# A nanobody for the iron donor protein CyaY

The target is the iron donor protein CyaY from unclassified Blastocatellia: MTVEVYMSHTMSEAEFVEKAEETIAELEKAYSRLAEELDLDIEVEGGVLTVTFEEGEPGKYIVSPNSSARQVWLSARVSSFKFDWSQEKGTFVIASTGEAIRDVMTRLTREQLGDPGISL

The starting nanobody, numbered sequentially along its chain: QVQLQESGGGLVQAGSSLRLACAATGSNFKIIKMGWYRQAPGKQRGMVAIILRDGATKYADSVKGRFTISRDNAKNTVYLQMNSLKPEDTATYYCHAFVLIRVGRYKDADEYWGQGTQVTVSS

This is the structural model for those sequences.
């Protein structure tokens, strides 16, 4: 009889809140730099980041924690993404692909604005 | 908490129409987007239609031109008008909502699903 041990990567609520807040602050700063040259608005309220695009396809990206799941969720127009903390990468990633939230948002923002030179 | 209540399913002949409705109720929430998903036996649940708060929509290719999603903002209700129904549309249809819930000083994203309503289209 083989005993398989699942390795748990769960983090405490306090640690999750800290990492989620840091991630949102980093994203806010990155989008604020873009807003110096581009027509977009950034707001953080209640721990939720909202990026509003006025050019291209109008719309909002919303980045929010889900504390119960220990995840950061992204609503980007009709698409949604859920990110888990990766201790290995030191960032939130899509569990199935390993893609980091900043890379996902860079790709989405490039598509949103039609500008492959965008870098968060 | 948020509750989703679906209605409007049933058994119909191919070529017929049905209209599904989904009402969201609860307190301290803001709907970001709502939609309909469906699942046939042995298949994964798949997107049918999504509507954003600003009215923008997206449809699965298999339903484009036949299904129309709409919303009543005052009632937190979305509708799915299903025309020219085919046997392939037979499934359990689930309402979905992506919301922000205020929890003290913070907001959390969450999602809710209805219990499902059966749509059966006979040939």
């Amino acid at each position: 009889m083989t005993v398989e041990v699942y390795m748990s990567h769960t983090m405490s609520e306090a640690e999750f809140v800290e990492k989620a807040e840091e991630t949102i602050a980093e994203l806010e700063k990155a989008y604020s730099r873009l807003a110096e040259e581009l027509d977009l608005d950034i707001e953080v309220e209640g721990g939720v980041l909202t990026v509003t695009f006025e050019e291209g396809e109008p719309g909002k990206y919303i980045v929010s924690p889900n504390s119960s799941a220990r995840q950061v969720w992204l609503s980007a127009r009709v698409s949604s993404f859920k990110f888990d903390w990766s201790q290995e990468k030191g960032t939130f990633v899509i569990a199935s692909t390993g893609e980091a939230i900043r890379d996902v948002m860079t790709r989405l923002t490039r598509e949103q604005l039609g500008d492959p030179g965008i870098s968060l | 908490q948020v509750q989703l209540q679906e209605s409007g399913g049933g058994l119909v002949q191919a070529g017929s129409s049905l209209r599904l409705a989904c009402a969201a109720t609860g307190s301290n929430f803001k709907i970001i987007k709502m939609g309909w998903y469906r699942q046939a036996p042995g298949k994964q649940r798949g997107m049918v239609a999504i509507i954003l708060r600003d009215g923008a929509t997206k449809y699965a290719d298999s339903v484009k031109g036949r299904f129309t999603i709409s919303r009543d903002n005052a009632k937190n209700t979305v509708y799915l008008q299903m025309n020219s129904l085919k046997p392939e549309d037979t499934a359990t249809y689930y309402c979905h909502a992506f919301v922000l819930i205020r929890v003290g000083r913070y907001k959390d994203a969450d999602e809710y699903w209805g219990q499902g309503t059966q749509v059966t289209v006979s040939s």

All structures and outcomes here are computational predictions for the interface, not measurements.

## CDR1, CDR2 and the CDR3 tip

The first step combines I32V in the binder's CDR1 with D108E in CDR3. I32 rests against target I62, while D108 lies against target N66 and hydrogen-bonds to S67. The predicted change in binding is an increase, making this the current lead. V32 still meets I62, and E108 keeps the S67 bonds while settling against P65 and S67. Glutamate's extra reach may help, though either replacement could be responsible.

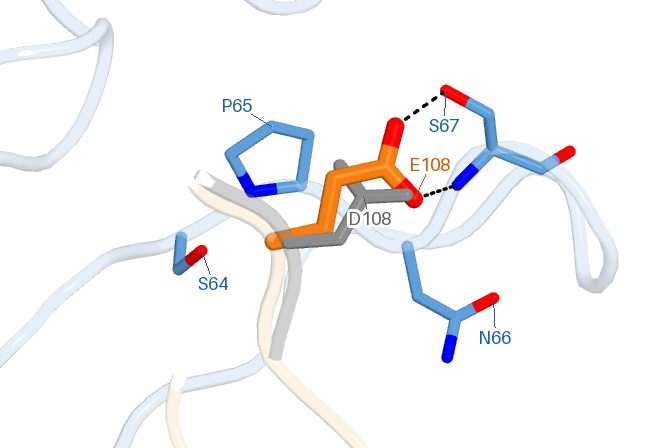
D108E beside target S64, P65, N66 and S67, with the old side chain in gray, the new one in orange and target residues in blue. Dashes in these pictures mark polar contacts in a single prediction; some don't hold up in repeat predictions, and the text doesn't count them.

Next come L52M and D110E. L52, in CDR2, leans on target R77 and V78, and D110 grazes target N66 and W73. With this pair, predicted affinity falls sharply, so neither is kept. M52 touches the same residues and E110 gains a hydrogen bond to N66, which leaves the loss unexplained.

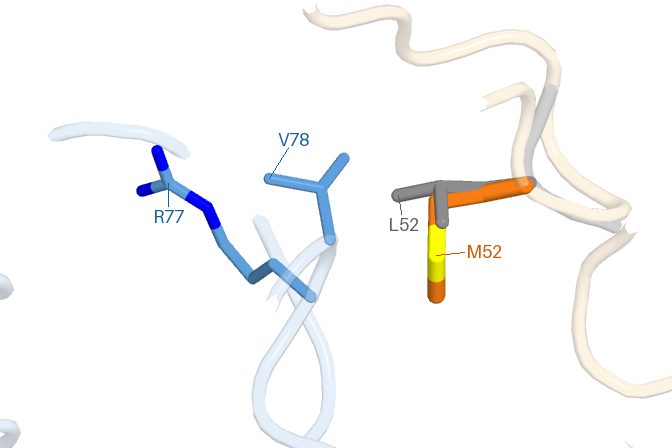
L52M beside target R77 and V78.

K33R is paired with A56G. The binder's K33 hydrogen-bonds to target S75 and S80 and to the backbone of R77 and S79, while A56 only brushes R77. The variant is expected to bind less readily and is dropped. R33 gains contact with V78 but loses the S79 bond, G56 has no steady partner, and E108 slips off target P65. Arginine's broad tip may fit this polar pocket less neatly than lysine's compact amine.

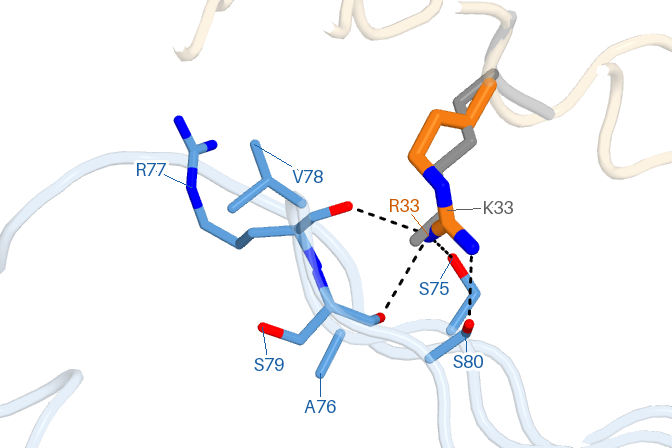
K33R with target residues S75 through S80.

## CDR3 along the target's strands

The next step makes three CDR3 replacements: F98E, V103I and K107L. F98 sits against target W73, S75 and S80, and V103 has no steady partner. K107 forms a salt bridge with target E45 and a backbone hydrogen bond with G46. The model suggests higher affinity, and all three join the current lead.

E98 now hydrogen-bonds to S80. L107 keeps the G46 bond and lies against E45 and V48, while I103 stays out of contact. Binder L100, E108 and A109 lose their links to target I62, P65 and S64, respectively. A polar partner for serine and a hydrophobic one for valine plausibly outweigh these losses, but the credit cannot be divided.

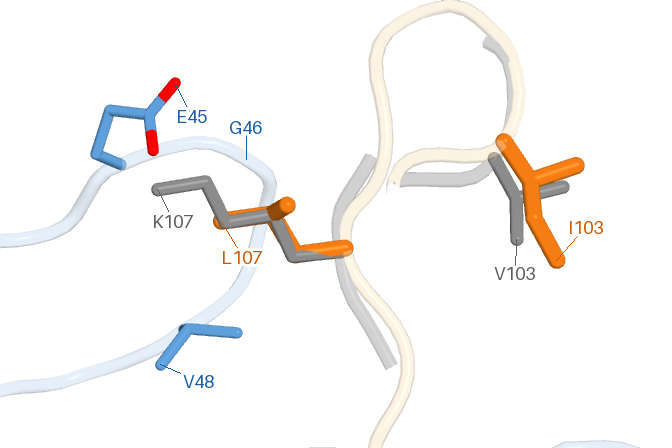
K107L and V103I with target E45, G46 and V48.

E98M and E108F replace the glutamates that bond to target S80 and S67. In the prediction, this variant seems to bind less strongly than the current lead, which stands. M98 rests on W73 and S75, and F108 on P65 and S67. Neither side chain can reproduce those hydrogen bonds, suggesting that nonpolar contact is a poor substitute at one or both sites.

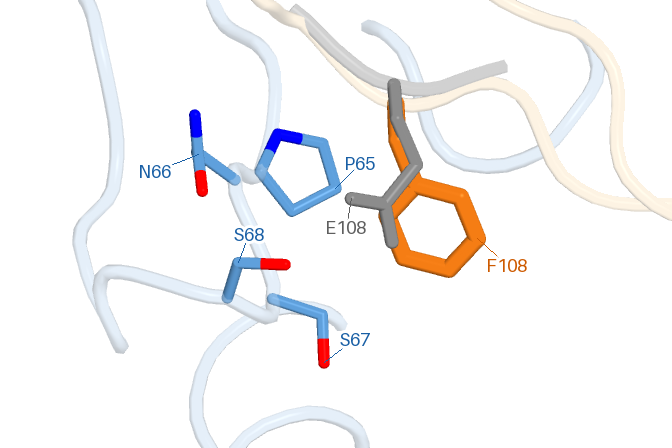
E108F beside target P65, N66, S67 and S68.

T57S changes a CDR2 residue with no steady target contact, and D110G removes a side chain that skims target N66 and W73. Predicted affinity probably stays level, and the lead is unchanged. S57 remains out of contact and G110 just grazes W73, so the aspartate appears dispensable.

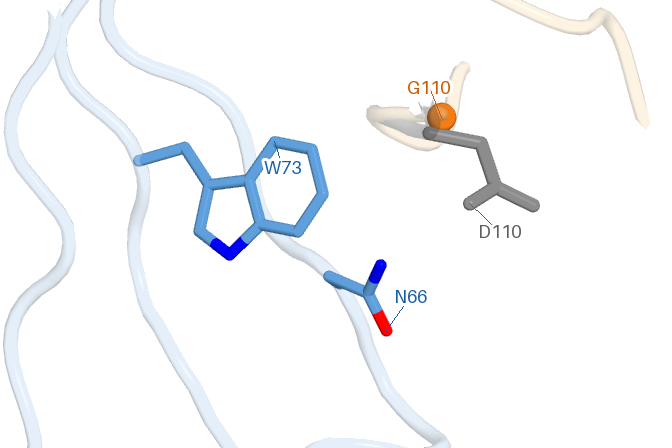
D110G near target N66 and W73.

Y106D, A109D and D110N come together. Y106 lightly touches target E21 and G46, and D110 is similarly peripheral. A109 nestles against target W73, its backbone bonding to P65 and N66. The computed result is a large decrease in binding, and the set is discarded. No reliable binding pose emerges. Burying a charge beside W73 could be costly, as could placing one near the acidic E21, but both are guesses.

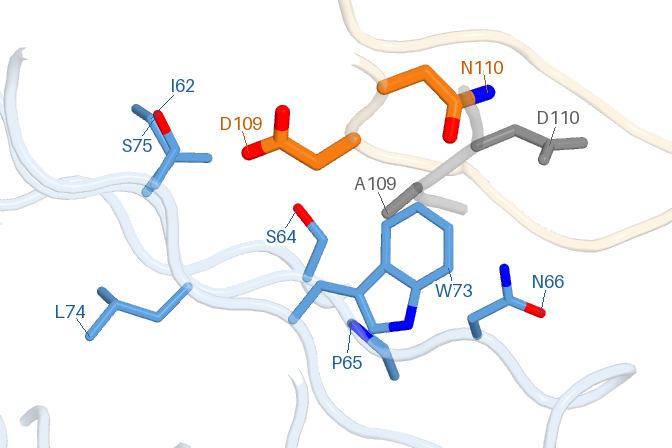
A109D and D110N with target I62, S64, P65, N66, W73, L74 and S75.

The following step tries L52K, R105L and L107F. In the current lead, L52 touches target R77, R105 brushes G46, and L107 lies against E45 and V48. With these replacements, modelled affinity drops steeply, and none is kept. Again the binder cannot be placed with confidence. Lysine might be repelled by R77, or phenylalanine might crowd its site.

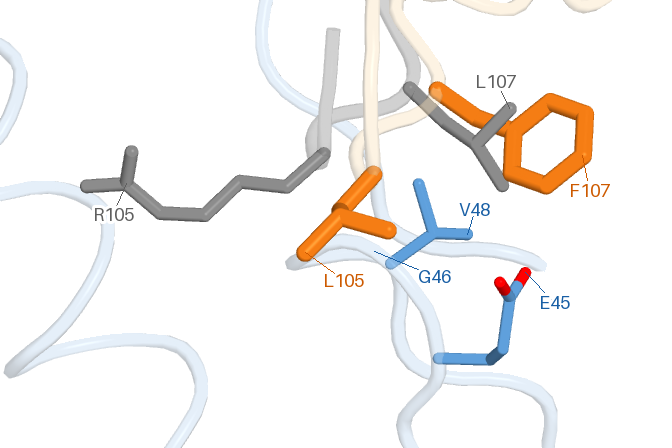
L107F and R105L, laid onto the earlier design's pose, with target E45, G46 and V48.

E98M returns alongside L107K, changing the residue bonded to target S80 and the leucine resting on E45 and V48. The binder is predicted to engage the target far less readily, so the lead holds. K107 restores the E45 salt bridge and E108 regains target P65, but M98 only rests on W73. Both variants carrying M98 fare worse, which points toward the lost S80 bond without isolating it. The recovered salt bridge does not rescue the pair.

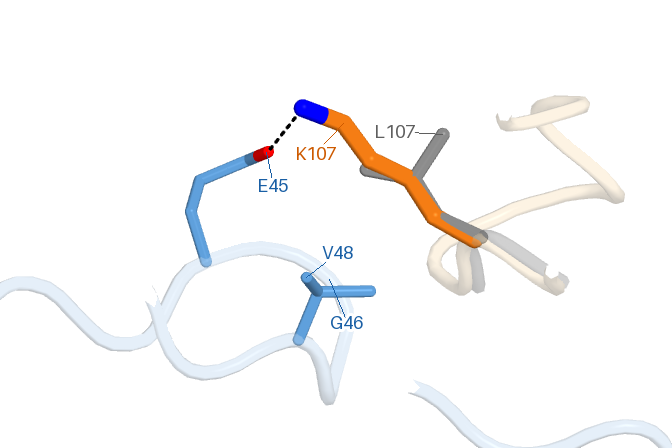
L107K beside target E45, G46 and V48.

## Around the target's R77 loop and G46

L52N and E98D alter the binder's contacts with target R77 and S80, respectively. The model leaves affinity about where it was, and the pair is not adopted. N52 hydrogen-bonds to the R77 backbone, and D98 keeps the S80 bond, so either acid seems workable there. Meanwhile, binder K33 gains contact with V78 but loses its bonds to S75, R77 and S79. Gains may offset losses, and those K33 bonds are apparently not all essential.

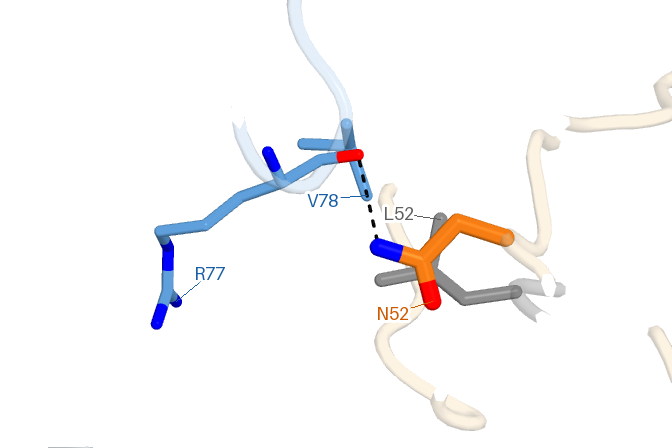
L52N beside target R77 and V78.

A56F and R105W put aromatic rings at positions that only skim target R77 and G46. The variant appears to match the current lead in predicted binding and is set aside. F56 settles against R77 and V78, W105 remains marginal, and binder Y106 comes to rest on G46. Extra contact at these edges seems to add little.

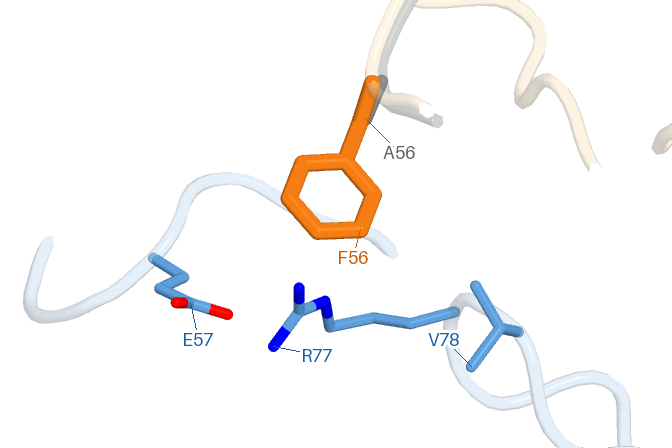
A56F with target E57, R77 and V78.

R105I and Y106F also concern the rim, where both original residues brush target G46 and Y106 grazes E21. Expected affinity probably holds steady, and the lead stays. Both new side chains only skim G46, suggesting that neither the arginine's charge nor the tyrosine's hydroxyl matters much.

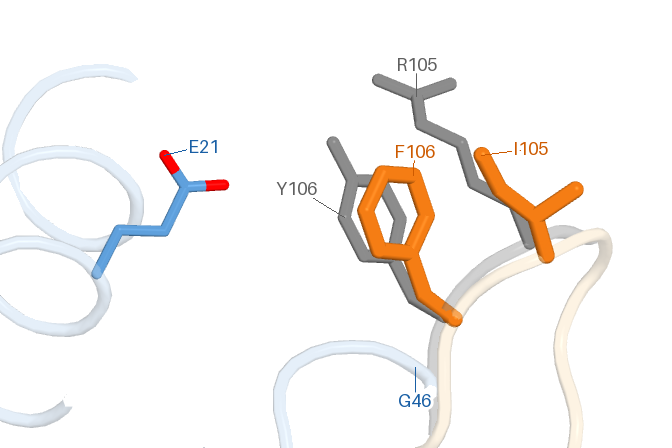
Y106F and R105I near target E21 and G46.

R53T is combined with T57S, at two CDR2 positions without steady target contacts. Computed binding increases, and this becomes the current lead. Neither new residue gains a steady partner, so contacts offer no explanation. Removing a positive charge or subtly reshaping the loop could help. The earlier level result with T57S hints at R53T, but that step also included D110G.

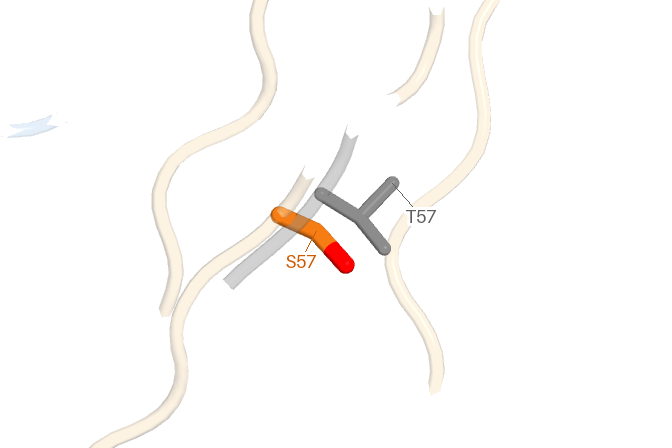
T57S, with no target residue close enough to be drawn.

## The W73 face and the serine pocket

R102N and A109W change the binder's salt bridge to target E45 and the alanine tucked against W73. With both, predicted affinity falls a long way, and they are dropped. N102 has no steady partner. W109 spreads over target S64, W73, L74 and S75 and bonds to S64 through its backbone, but the P65 bond disappears. Binder D110 gains a bond to target N66, while L107 loses its packing against G46 and V48 and E108 loses its bond to the S67 backbone. The large ring probably displaces the loop, though the missing salt bridge may also matter.

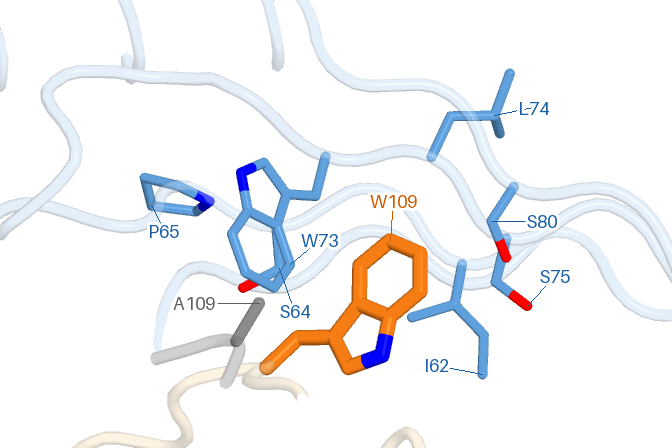
A109W with target I62, S64, P65, W73, L74, S75 and S80.

K33Y is tried with D110G, replacing the lysine bonded into the target's S75–S80 pocket and the aspartate skimming N66 and W73. The binder is expected to bind less readily, leaving the lead in place. Y33 only brushes S75 and S80, and G110 grazes W73. Since D110G was tolerated earlier, the loss of lysine's hydrogen bonding is the likelier cause.

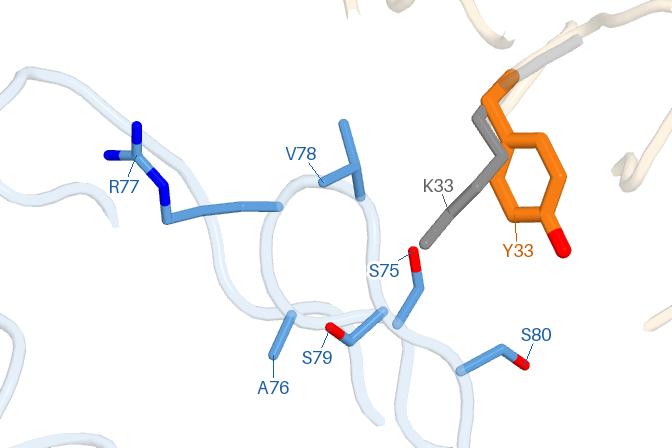
K33Y with target residues S75 through S80.

A56Y, R105H and A109Y alter light contacts with target R77 and G46, along with the close fit against W73. The model suggests lower affinity, and none is carried forward. Y56 lies on R77 and V78, and H105 remains peripheral. Y109 gains hydrogen bonds to target S64 and S75 but loses the one to P65, while binder L107 pulls away from packing on G46. Rings at 56 and 105 were tolerated before, so bulk at 109 is the main suspect.

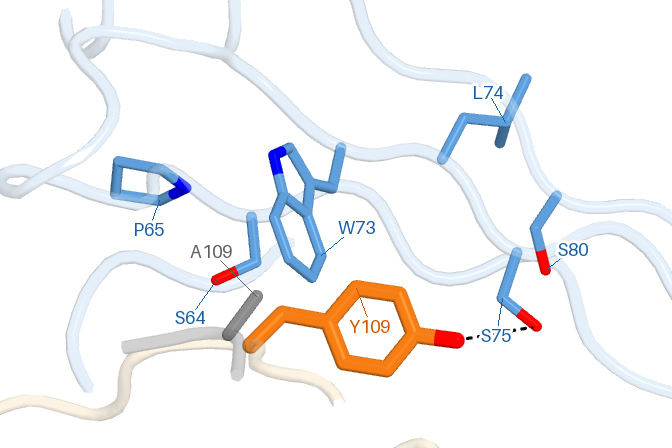
A109Y with target S64, P65, W73, L74, S75 and S80.

K33R and L52W enlarge the lysine in the target's serine pocket and the leucine against R77 and V78. This variant appears, by prediction, to bind much less strongly than the current lead and is discarded. W52 adds contact with target A76 and a bond to the R77 backbone, but R33 loses its hydrogen bonds and only grazes S80. The two larger side chains may compete for room beside the same loop.

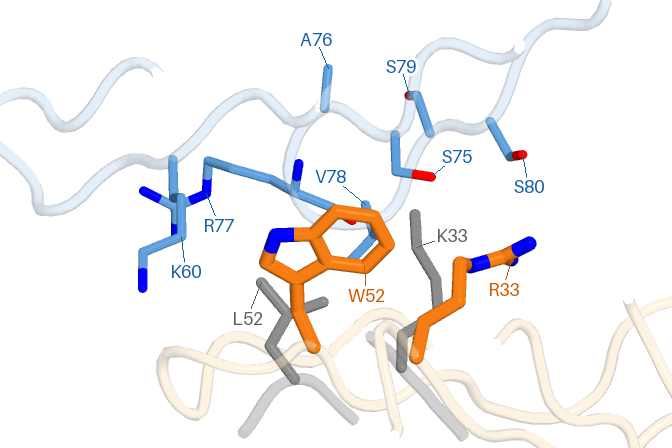
K33R and L52W with target K60 and residues S75 through S80.

## What this target wants

The best design carries I32V, R53T, T57S, F98E, V103I, K107L and D108E. It has a confidently modelled interface and is predicted to bind far better than the starting nanobody.

Its sequence: QVQLQESGGGLVQAGSSLRLACAATGSNFKIVKMGWYRQAPGKQRGMVAIILTDGASKYADSVKGRFTISRDNAKNTVYLQMNSLKPEDTATYYCHAEVLIRIGRYLEADEYWGQGTQVTVSS

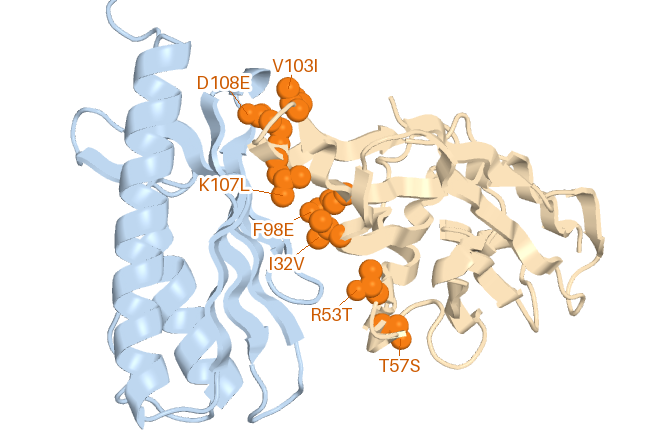
The final complex, with the target in pale blue, the binder in pale orange and side chains that differ from the start as orange spheres.

The predictions favor polar partners for the target's serines: lysine at binder position 33 for the S75–S80 pocket, an acid at 98 for S80, and glutamate at 108 for S67. They also favor a small residue at 109, where alanine fits against target W73 while its backbone bonds to P65 and N66.

Around these, the favored design uses modest hydrophobic side chains: V32 on target I62, L100 and L107 on V48, and I50 and L52 on V78, alongside K58. It retains salt bridges from R102 to target E45 and from E111 to target K82. Of these positions, 50, 58, 100 and 111 are never varied. Positions 56 and 105 look permissive, and the pairing of T53 with S57 helps without steady contact.

Most steps change several residues without isolating any, so the cautions are inferences. The predictions argue against bulk or an acid at 109, arginine or tyrosine at 33, methionine at 98, and longer or larger side chains at 52. Added contact brings no predicted gain when it comes at the cost of the hydrogen bonds that hold CDR3 against the target.